# Fitting a nanobody to CUB and sushi domain-containing protein 3-like

A binder at this site had to cover exposed leucines, a valine and a tyrosine while also accommodating charged side chains that are costly to strip of water. The target was CUB and sushi domain-containing protein 3-like from Euteleosteomorpha, possibly a single domain of it, and the binder was a nanobody. All structures and binding changes here were computed, with each variant judged on its predicted interface rather than measured.

Target: MVVNCTEPGHVEDSVRQVLSEGPGRYSFQTVVSYRCNPGYYLLGTSALSCQGDGTWDRTLPKCLLVLCDRPSMPPYAQISGDRRTVGSVIRFSCIGQRTVIGNTTRTCQLDGQWSGSLPHCSGKATCW

Starting nanobody: QVQLQESGGGLVQPGGSLRLSCAASGSTSRRFPMGWYRQPPGKQREWVATIIGSSQTFYADSVKGRFAISRDNAKNTVYLQMNDLKPEDTAVYYCNAYANNVMSWGQGTQVTVSS

The predicted pose of the binder on its target:
């Protein structure tokens, strides 16, 4: 006996793709997948399968816009990059003749923190 | 995997407050996403709140402004402060953690909002 699922729910900030082998809409074993829009973190399971009782086997995922905090600015530093979404890279440079000590780049991580540690600029107080 | 134990549920009058706690164990990372879901009587489990990192929080529209999620990474514990509770908030509340592409769930704690 073929039992169809109801249309799966909407997931904000995503696109839904229906992967169905059966002839009916949302028939048994139909797979629906969700992919979050760029910059959004997918919380939960990205795919649902229609079960024999007409229910989906998973709850809907959520797409969360994870932003890292505004990066700290070390003295005498400049930051290149204005995005704070997961995967974004910021780059540090130093004004004048100063040299970056530590990582020149940091990447926004899934935990909402920039990778590595904050770099600093080497100190030359007399340079013009 | 991560083991989760909720506490703090109970019976409260409308307009009241409760604070749920969820202690996590069995993981070496204290930064994995954690949150709360709830299952009202006769309904599907629904998302309530999630915390990522130390302070980035996300809420379902139905609880924004009334609920606050926080965590104490030193104690590996997540909290849900529930204020201005309504009968519609009655549910079993489940703590969850999302680590290694797996959601782990607690056993649930009952919250009942009734006069």
């Amino acid at each position: 006996m073929v039992v169809n699922c109801t249309e799966p729910g909407h997931v904000e900030d995503s696109v839904r793709q229906v992967l169905s082998e059966g002839p009916g809409r949302y028939s048994f074993q139909t797979v629906v997948s969700y992919r979050c829009n760029p910059g959004y973190y997918l919380l939960g399971t990205s795919a649902l399968s229609c079960q024999g009782d007409g229910t989906w086997d998973r709850t809907l995922p959520k797409c969360l816009l994870v932003l890292c905090d505004r990066p700290s600015m070390p003295p005498y530093a400049q930051i290149s990059g204005d995005r704070r979404t997961v995967g974004s890279v910021i780059r540090f440079s130093c004004i004048g003749q100063r040299t970056v000590i530590g990582n020149t780049t940091r990447t926004c991580q899934l935990d909402g923190q920039w990778s590595g540690s904050l770099p600093h600029c080497s100190g030359k107080a007399t340079c013009w | 995997q991560v083991q989760l134990q909720e506490s703090g549920g109970g019976l409260v009058q409308p307009g009241g407050s409760l604070r749920l706690s969820c202690a996590a164990s069995g993981s070496t990372s204290r930064r994995f996403p954690m949150g709360w879901y709830r299952q009202p009587p006769g309904k599907q489990r629904e998302w309530v709140a999630t915390i990522i990192g130390s302070s980035q929080t996300f809420y379902a529209d139905s609880v924004k402004g009334r609920f606050a999620i926080s965590r104490d990474n030193a104690k590996n514990t997540v909290y849900l402060q529930m204020n201005d509770l309504k009968p519609e908030d009655t549910a079993v509340y489940y703590c969850n953690a999302y680590a290694n592409n797996v959601m782990s769930w607690g056993q649930g704690t009952q919250v009942t909002v009734s006069s």

Residues are numbered sequentially along each chain, not by an antibody convention. Each candidate was made from, and compared with, the parent sequence, meaning the best design up to that point.

## P33V and T50A

Together, P33V in CDR1 and T50A in CDR2 were predicted to be neutral. Valine sat against target Y41, which proline had only grazed, while position 50 moved from target L64 to L43. Binder Y37 gained a hydrogen bond to the target G44 backbone, but binder W47 left target L64. These changes may have offset one another, and neither swap was kept.

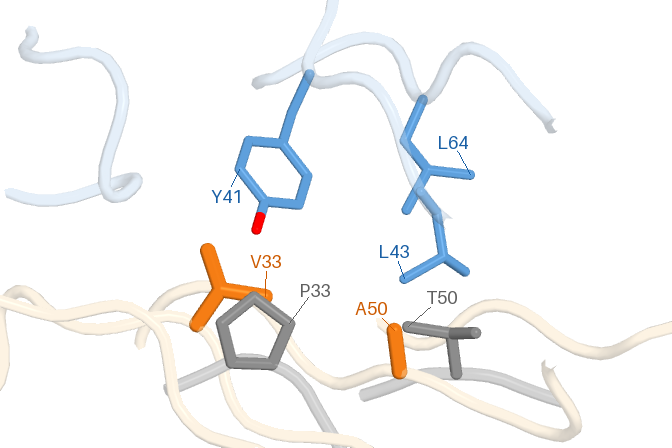
P33V and T50A near target Y41, L43 and L64, with old side chains gray, new ones orange and target residues blue. The close-ups each come from a single predicted structure, whose polar contacts are dashed; the discussion ignores those that don't recur across predictions.

## P33D

With P33D, the nanobody was less likely to bind, by the model. Proline had lightly touched target Y41, but the aspartate variant had no reliable pose. A negative charge near target D111 was a plausible liability, and proline stayed.

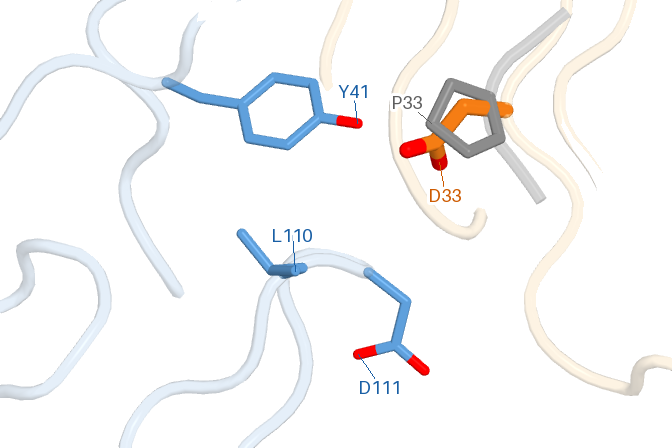
P33D laid onto the parent's pose, beside target Y41, L110 and D111.

## F58I

The CDR2 swap F58I was expected to enhance affinity. Phenylalanine had rested on target L64 and L65, whereas isoleucine lay against L43 and L64 in a shifted pose. Binder W47 and T50 lost target L64, but the framework gained hydrogen bonds, from binder Y37 to the target G44 backbone and from binder Q44 to target R58. The smaller, branched side chain may have let the nanobody settle differently on the leucines. This candidate became the parent sequence.

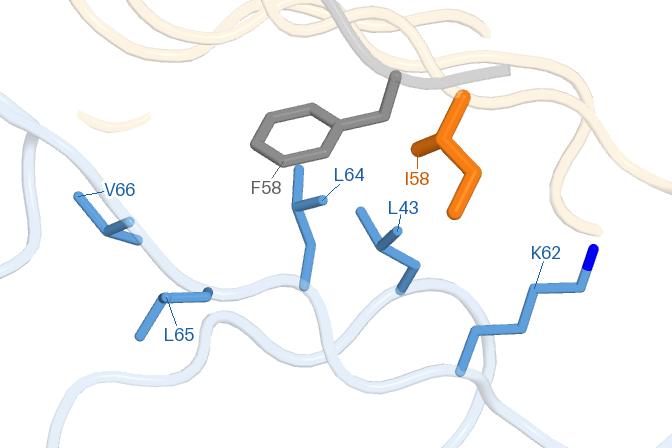
F58I among target L43, K62, L64, L65 and V66.

## S55I

Predicted affinity was essentially unchanged by S55I in CDR2. Serine had no lasting target contact, and isoleucine merely brushed target D69, apparently burying too little surface to matter. The swap was dropped.

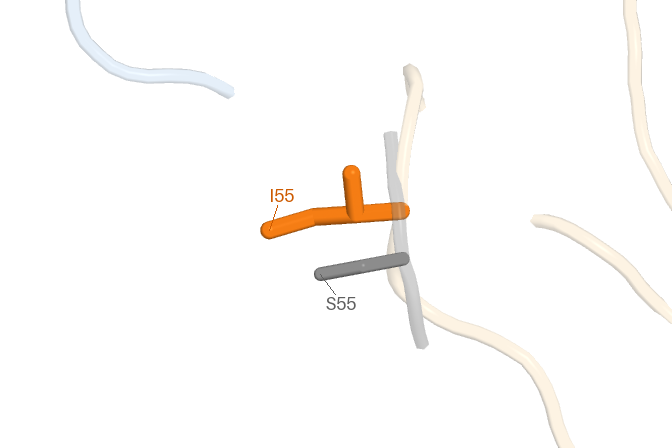
S55I, with no target residue close enough to be drawn.

## G53Y

G53Y in CDR2 was predicted to be strongly deleterious. Glycine had just reached target D69, and with tyrosine the complex could not be placed confidently. A large ring probably did not fit where the loop approached the target, so glycine remained.

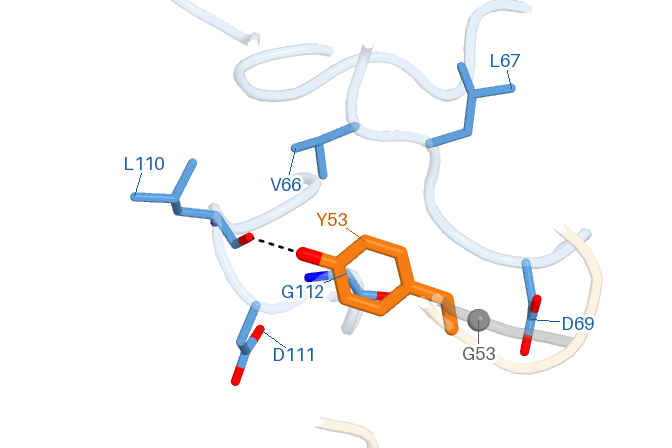
G53Y near target V66, L67, D69, L110, D111 and G112.

## I52T

Predicted affinity was far lower with I52T in CDR2. Isoleucine had nestled against target Y41, L64 and V66, while threonine yielded no dependable pose. Though also branched, threonine is smaller and carries a hydroxyl, which likely suited this hydrophobic patch poorly. Isoleucine was retained.

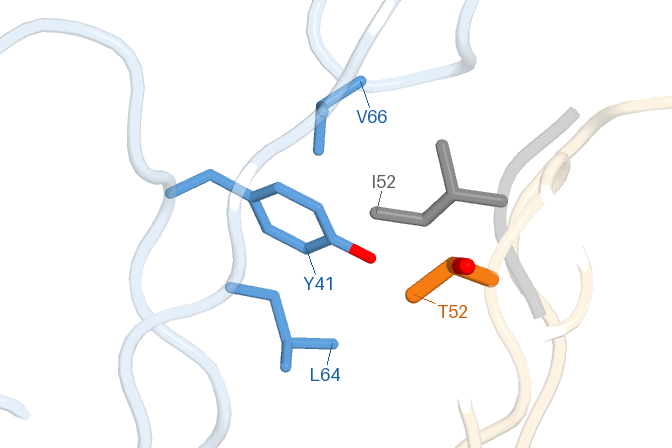
I52T against target Y41, L64 and V66.

## S29G and A99V

Combining S29G in CDR1 with A99V in CDR3 had a positive predicted effect. Neither position held a steady target contact before or after, but binder R30 gained a salt bridge with target D111. Altered loop shape might have repositioned that arginine, although neither swap could be credited alone. Both entered the parent sequence.

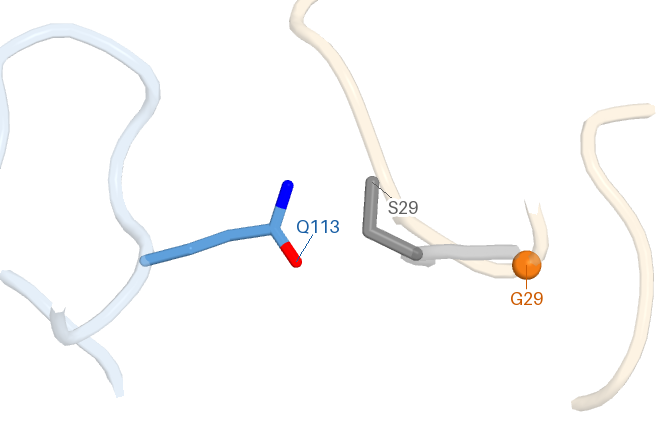
S29G, shown with target Q113.

## S54A and Y59L

The CDR2 pair S54A and Y59L left the nanobody about as likely to bind, by the model. Alanine preserved the backbone hydrogen bond to target D69 but gave up the one from serine's hydroxyl. Leucine lost tyrosine's faint contact with target K62. Binder Q56 meanwhile settled onto target V66 and L67, perhaps compensating. The pair was set aside.

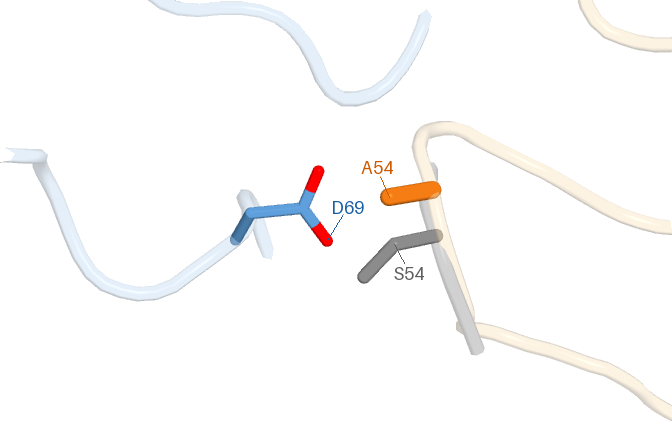
S54A beside target D69.

## R31I

The predicted effect of R31I in CDR1 was negligible. Arginine had hydrogen-bonded through its backbone to target Q113, whereas isoleucine only skimmed target D111 and Q113. Neither that bond nor the charge seemed essential in this parent, which stayed unchanged.

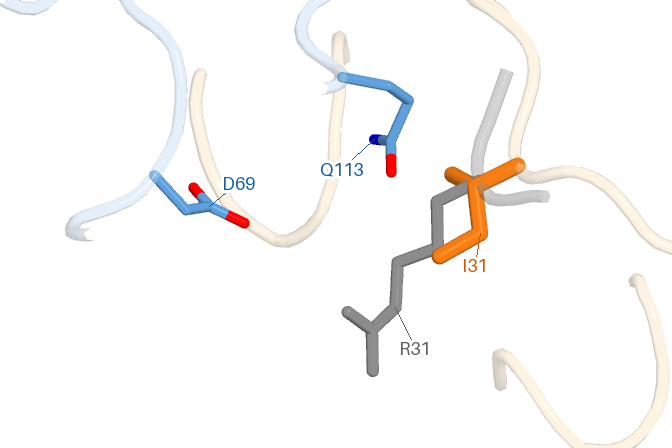
R31I near target D69 and Q113.

## G53L and S54L

Introducing G53L and S54L together was expected to reduce affinity sharply. Glycine had lain lightly against target D69 and serine had hydrogen-bonded to it, but the double variant found no convincing pose. Crowding at position 53 would agree with G53Y, though the second leucine may have contributed. Both swaps were discarded.

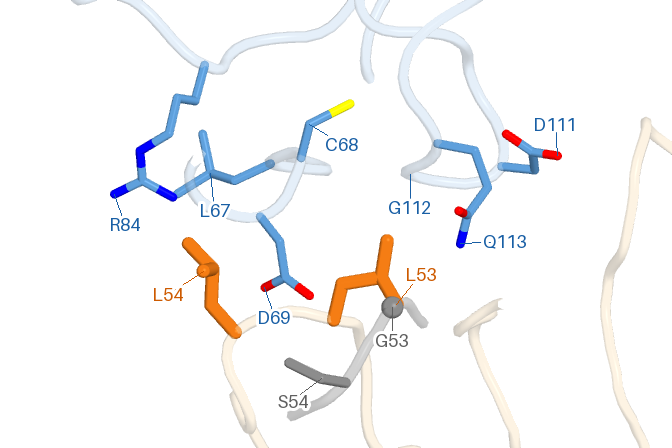
G53L and S54L near target L67, C68, D69, R84, D111, G112 and Q113.

## R30F

R30F in CDR1 made the nanobody much less likely to bind, by the model. Arginine had formed a salt bridge with target D111 and leaned on Q113. Phenylalanine kept no stable contact, and binder R31 also lost its backbone bond to target Q113. An uncharged ring apparently could not hold this loop against the polar surface, and arginine stayed.

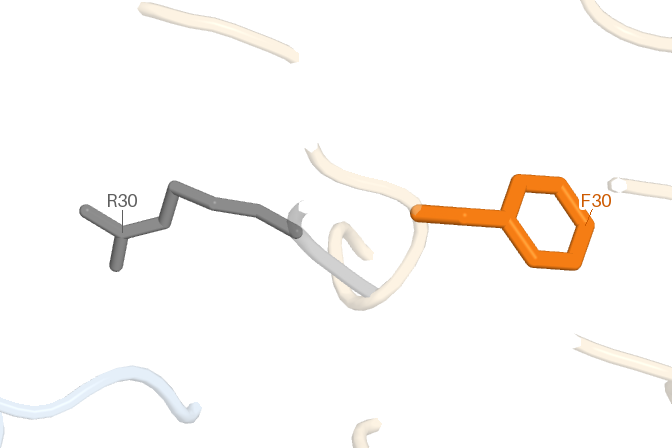
R30F, with the old binder laid onto the new pose and no target residue close enough to be drawn.

## Y98D

Predicted affinity was higher with Y98D in CDR3. Tyrosine had simply rested against target Y41, while aspartate maintained contact and added a hydrogen bond. Binder Y59 also gained a backbone hydrogen bond to target K62. A carboxylate is a good acceptor for a tyrosine hydroxyl, which may explain the gain. This candidate became the parent sequence.

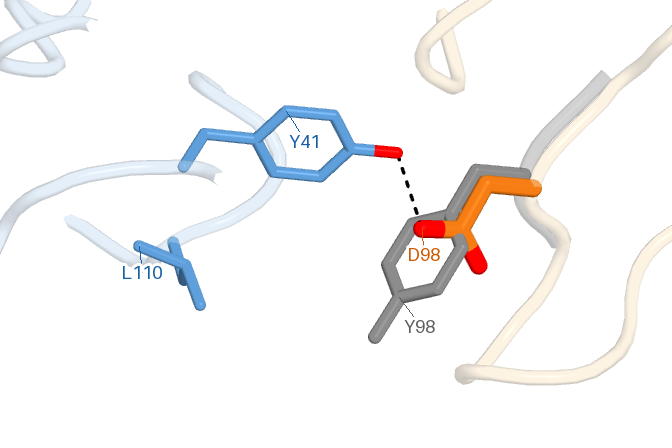
Y98D beside target Y41 and L110.

## I58H

I58H had a strongly negative predicted effect. Isoleucine had spanned target L43 and L64, but histidine reached only L64. Binder Q56 gained contact with target V66 and L67, yet binder Q44 and R45 lost their contacts with target R58, and binder W47 left target G44. Like phenylalanine, histidine missed L43, suggesting that flat rings fitted here less well than isoleucine, which was kept.

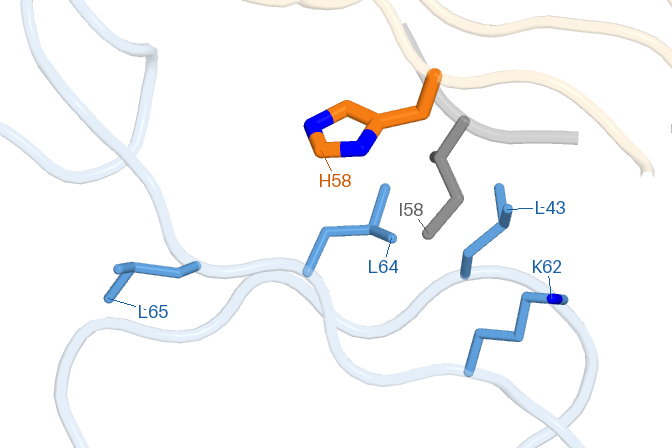
I58H among target L43, K62, L64 and L65.

## G53A

G53A was predicted to be highly deleterious. Glycine had grazed target D69, D111 and G112, whereas alanine pressed on Q113, and binder Q44 and R45 lost their contacts with target R58. Even a methyl group seemed to disturb the fit. As with tyrosine and leucine, the cause could have been limited space or a backbone shape that favored glycine. The swap was not adopted.

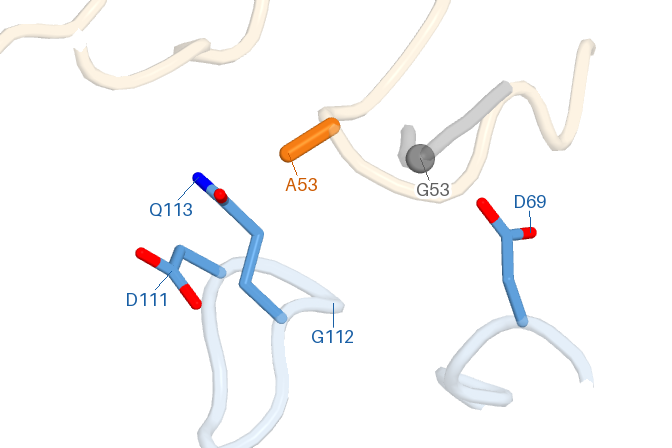
G53A near target D69, D111, G112 and Q113.

## P33M

A large reduction in affinity was expected from P33M. Methionine contacted target Y41 and D111 just as proline had, but binder I52 lost target Y41 and V66, and binder R45 lost its backbone bond to target R58. The longer side chain may have displaced its neighbor I52. Proline was retained.

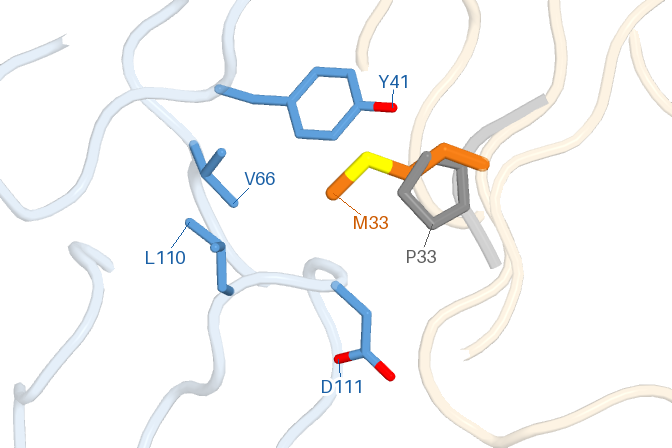
P33M near target Y41, V66, L110 and D111.

## The resulting design

The best design carried S29G, F58I, Y98D and A99V. Its predicted affinity was far higher than that of the starting nanobody, and its modelled interface was moderately confident.

Final nanobody: QVQLQESGGGLVQPGGSLRLSCAASGSTGRRFPMGWYRQPPGKQREWVATIIGSSQTIYADSVKGRFAISRDNAKNTVYLQMNDLKPEDTAVYYCNADVNNVMSWGQGTQVTVSS

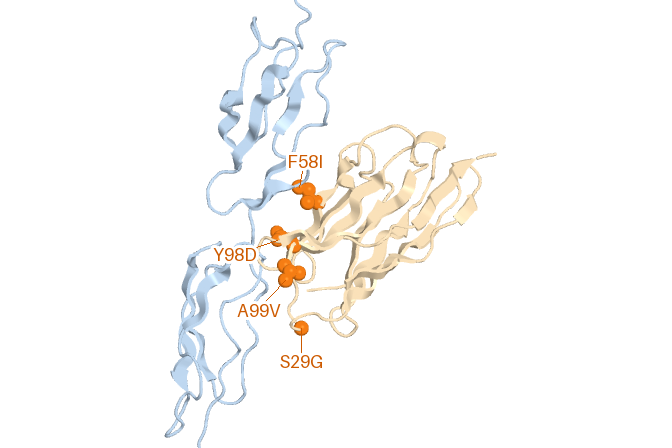
The final complex, with the target pale blue, the binder pale orange and side chains that differ from the start as orange spheres.

## What this target wants from a binder

The predictions favored branched hydrophobic side chains at the center, with binder I52 on target Y41 and V66, and binder I58 on target L43 and L64. Threonine at 52 and either ring tried at 58 fared worse. Position 53 favored glycine over every replacement tried. At 33, compact and nonpolar seemed best: valine was tolerated alongside T50A, but aspartate and methionine were not.

Around this center, the predictions favored polar partners, including binder D98 for target Y41. Arginine was preferred to phenylalanine at binder position 30, although in the final model it only touched target Q113, and CDR1's salt bridge ran from binder R31 to target D69. Framework contacts from binder Q44 and R45 to target R58 also looked worth preserving, since one or both vanished in several poor candidates. Added hydrophobicity at 31 or 55 brought no predicted benefit, and added bulk at 33 or 53 was best avoided.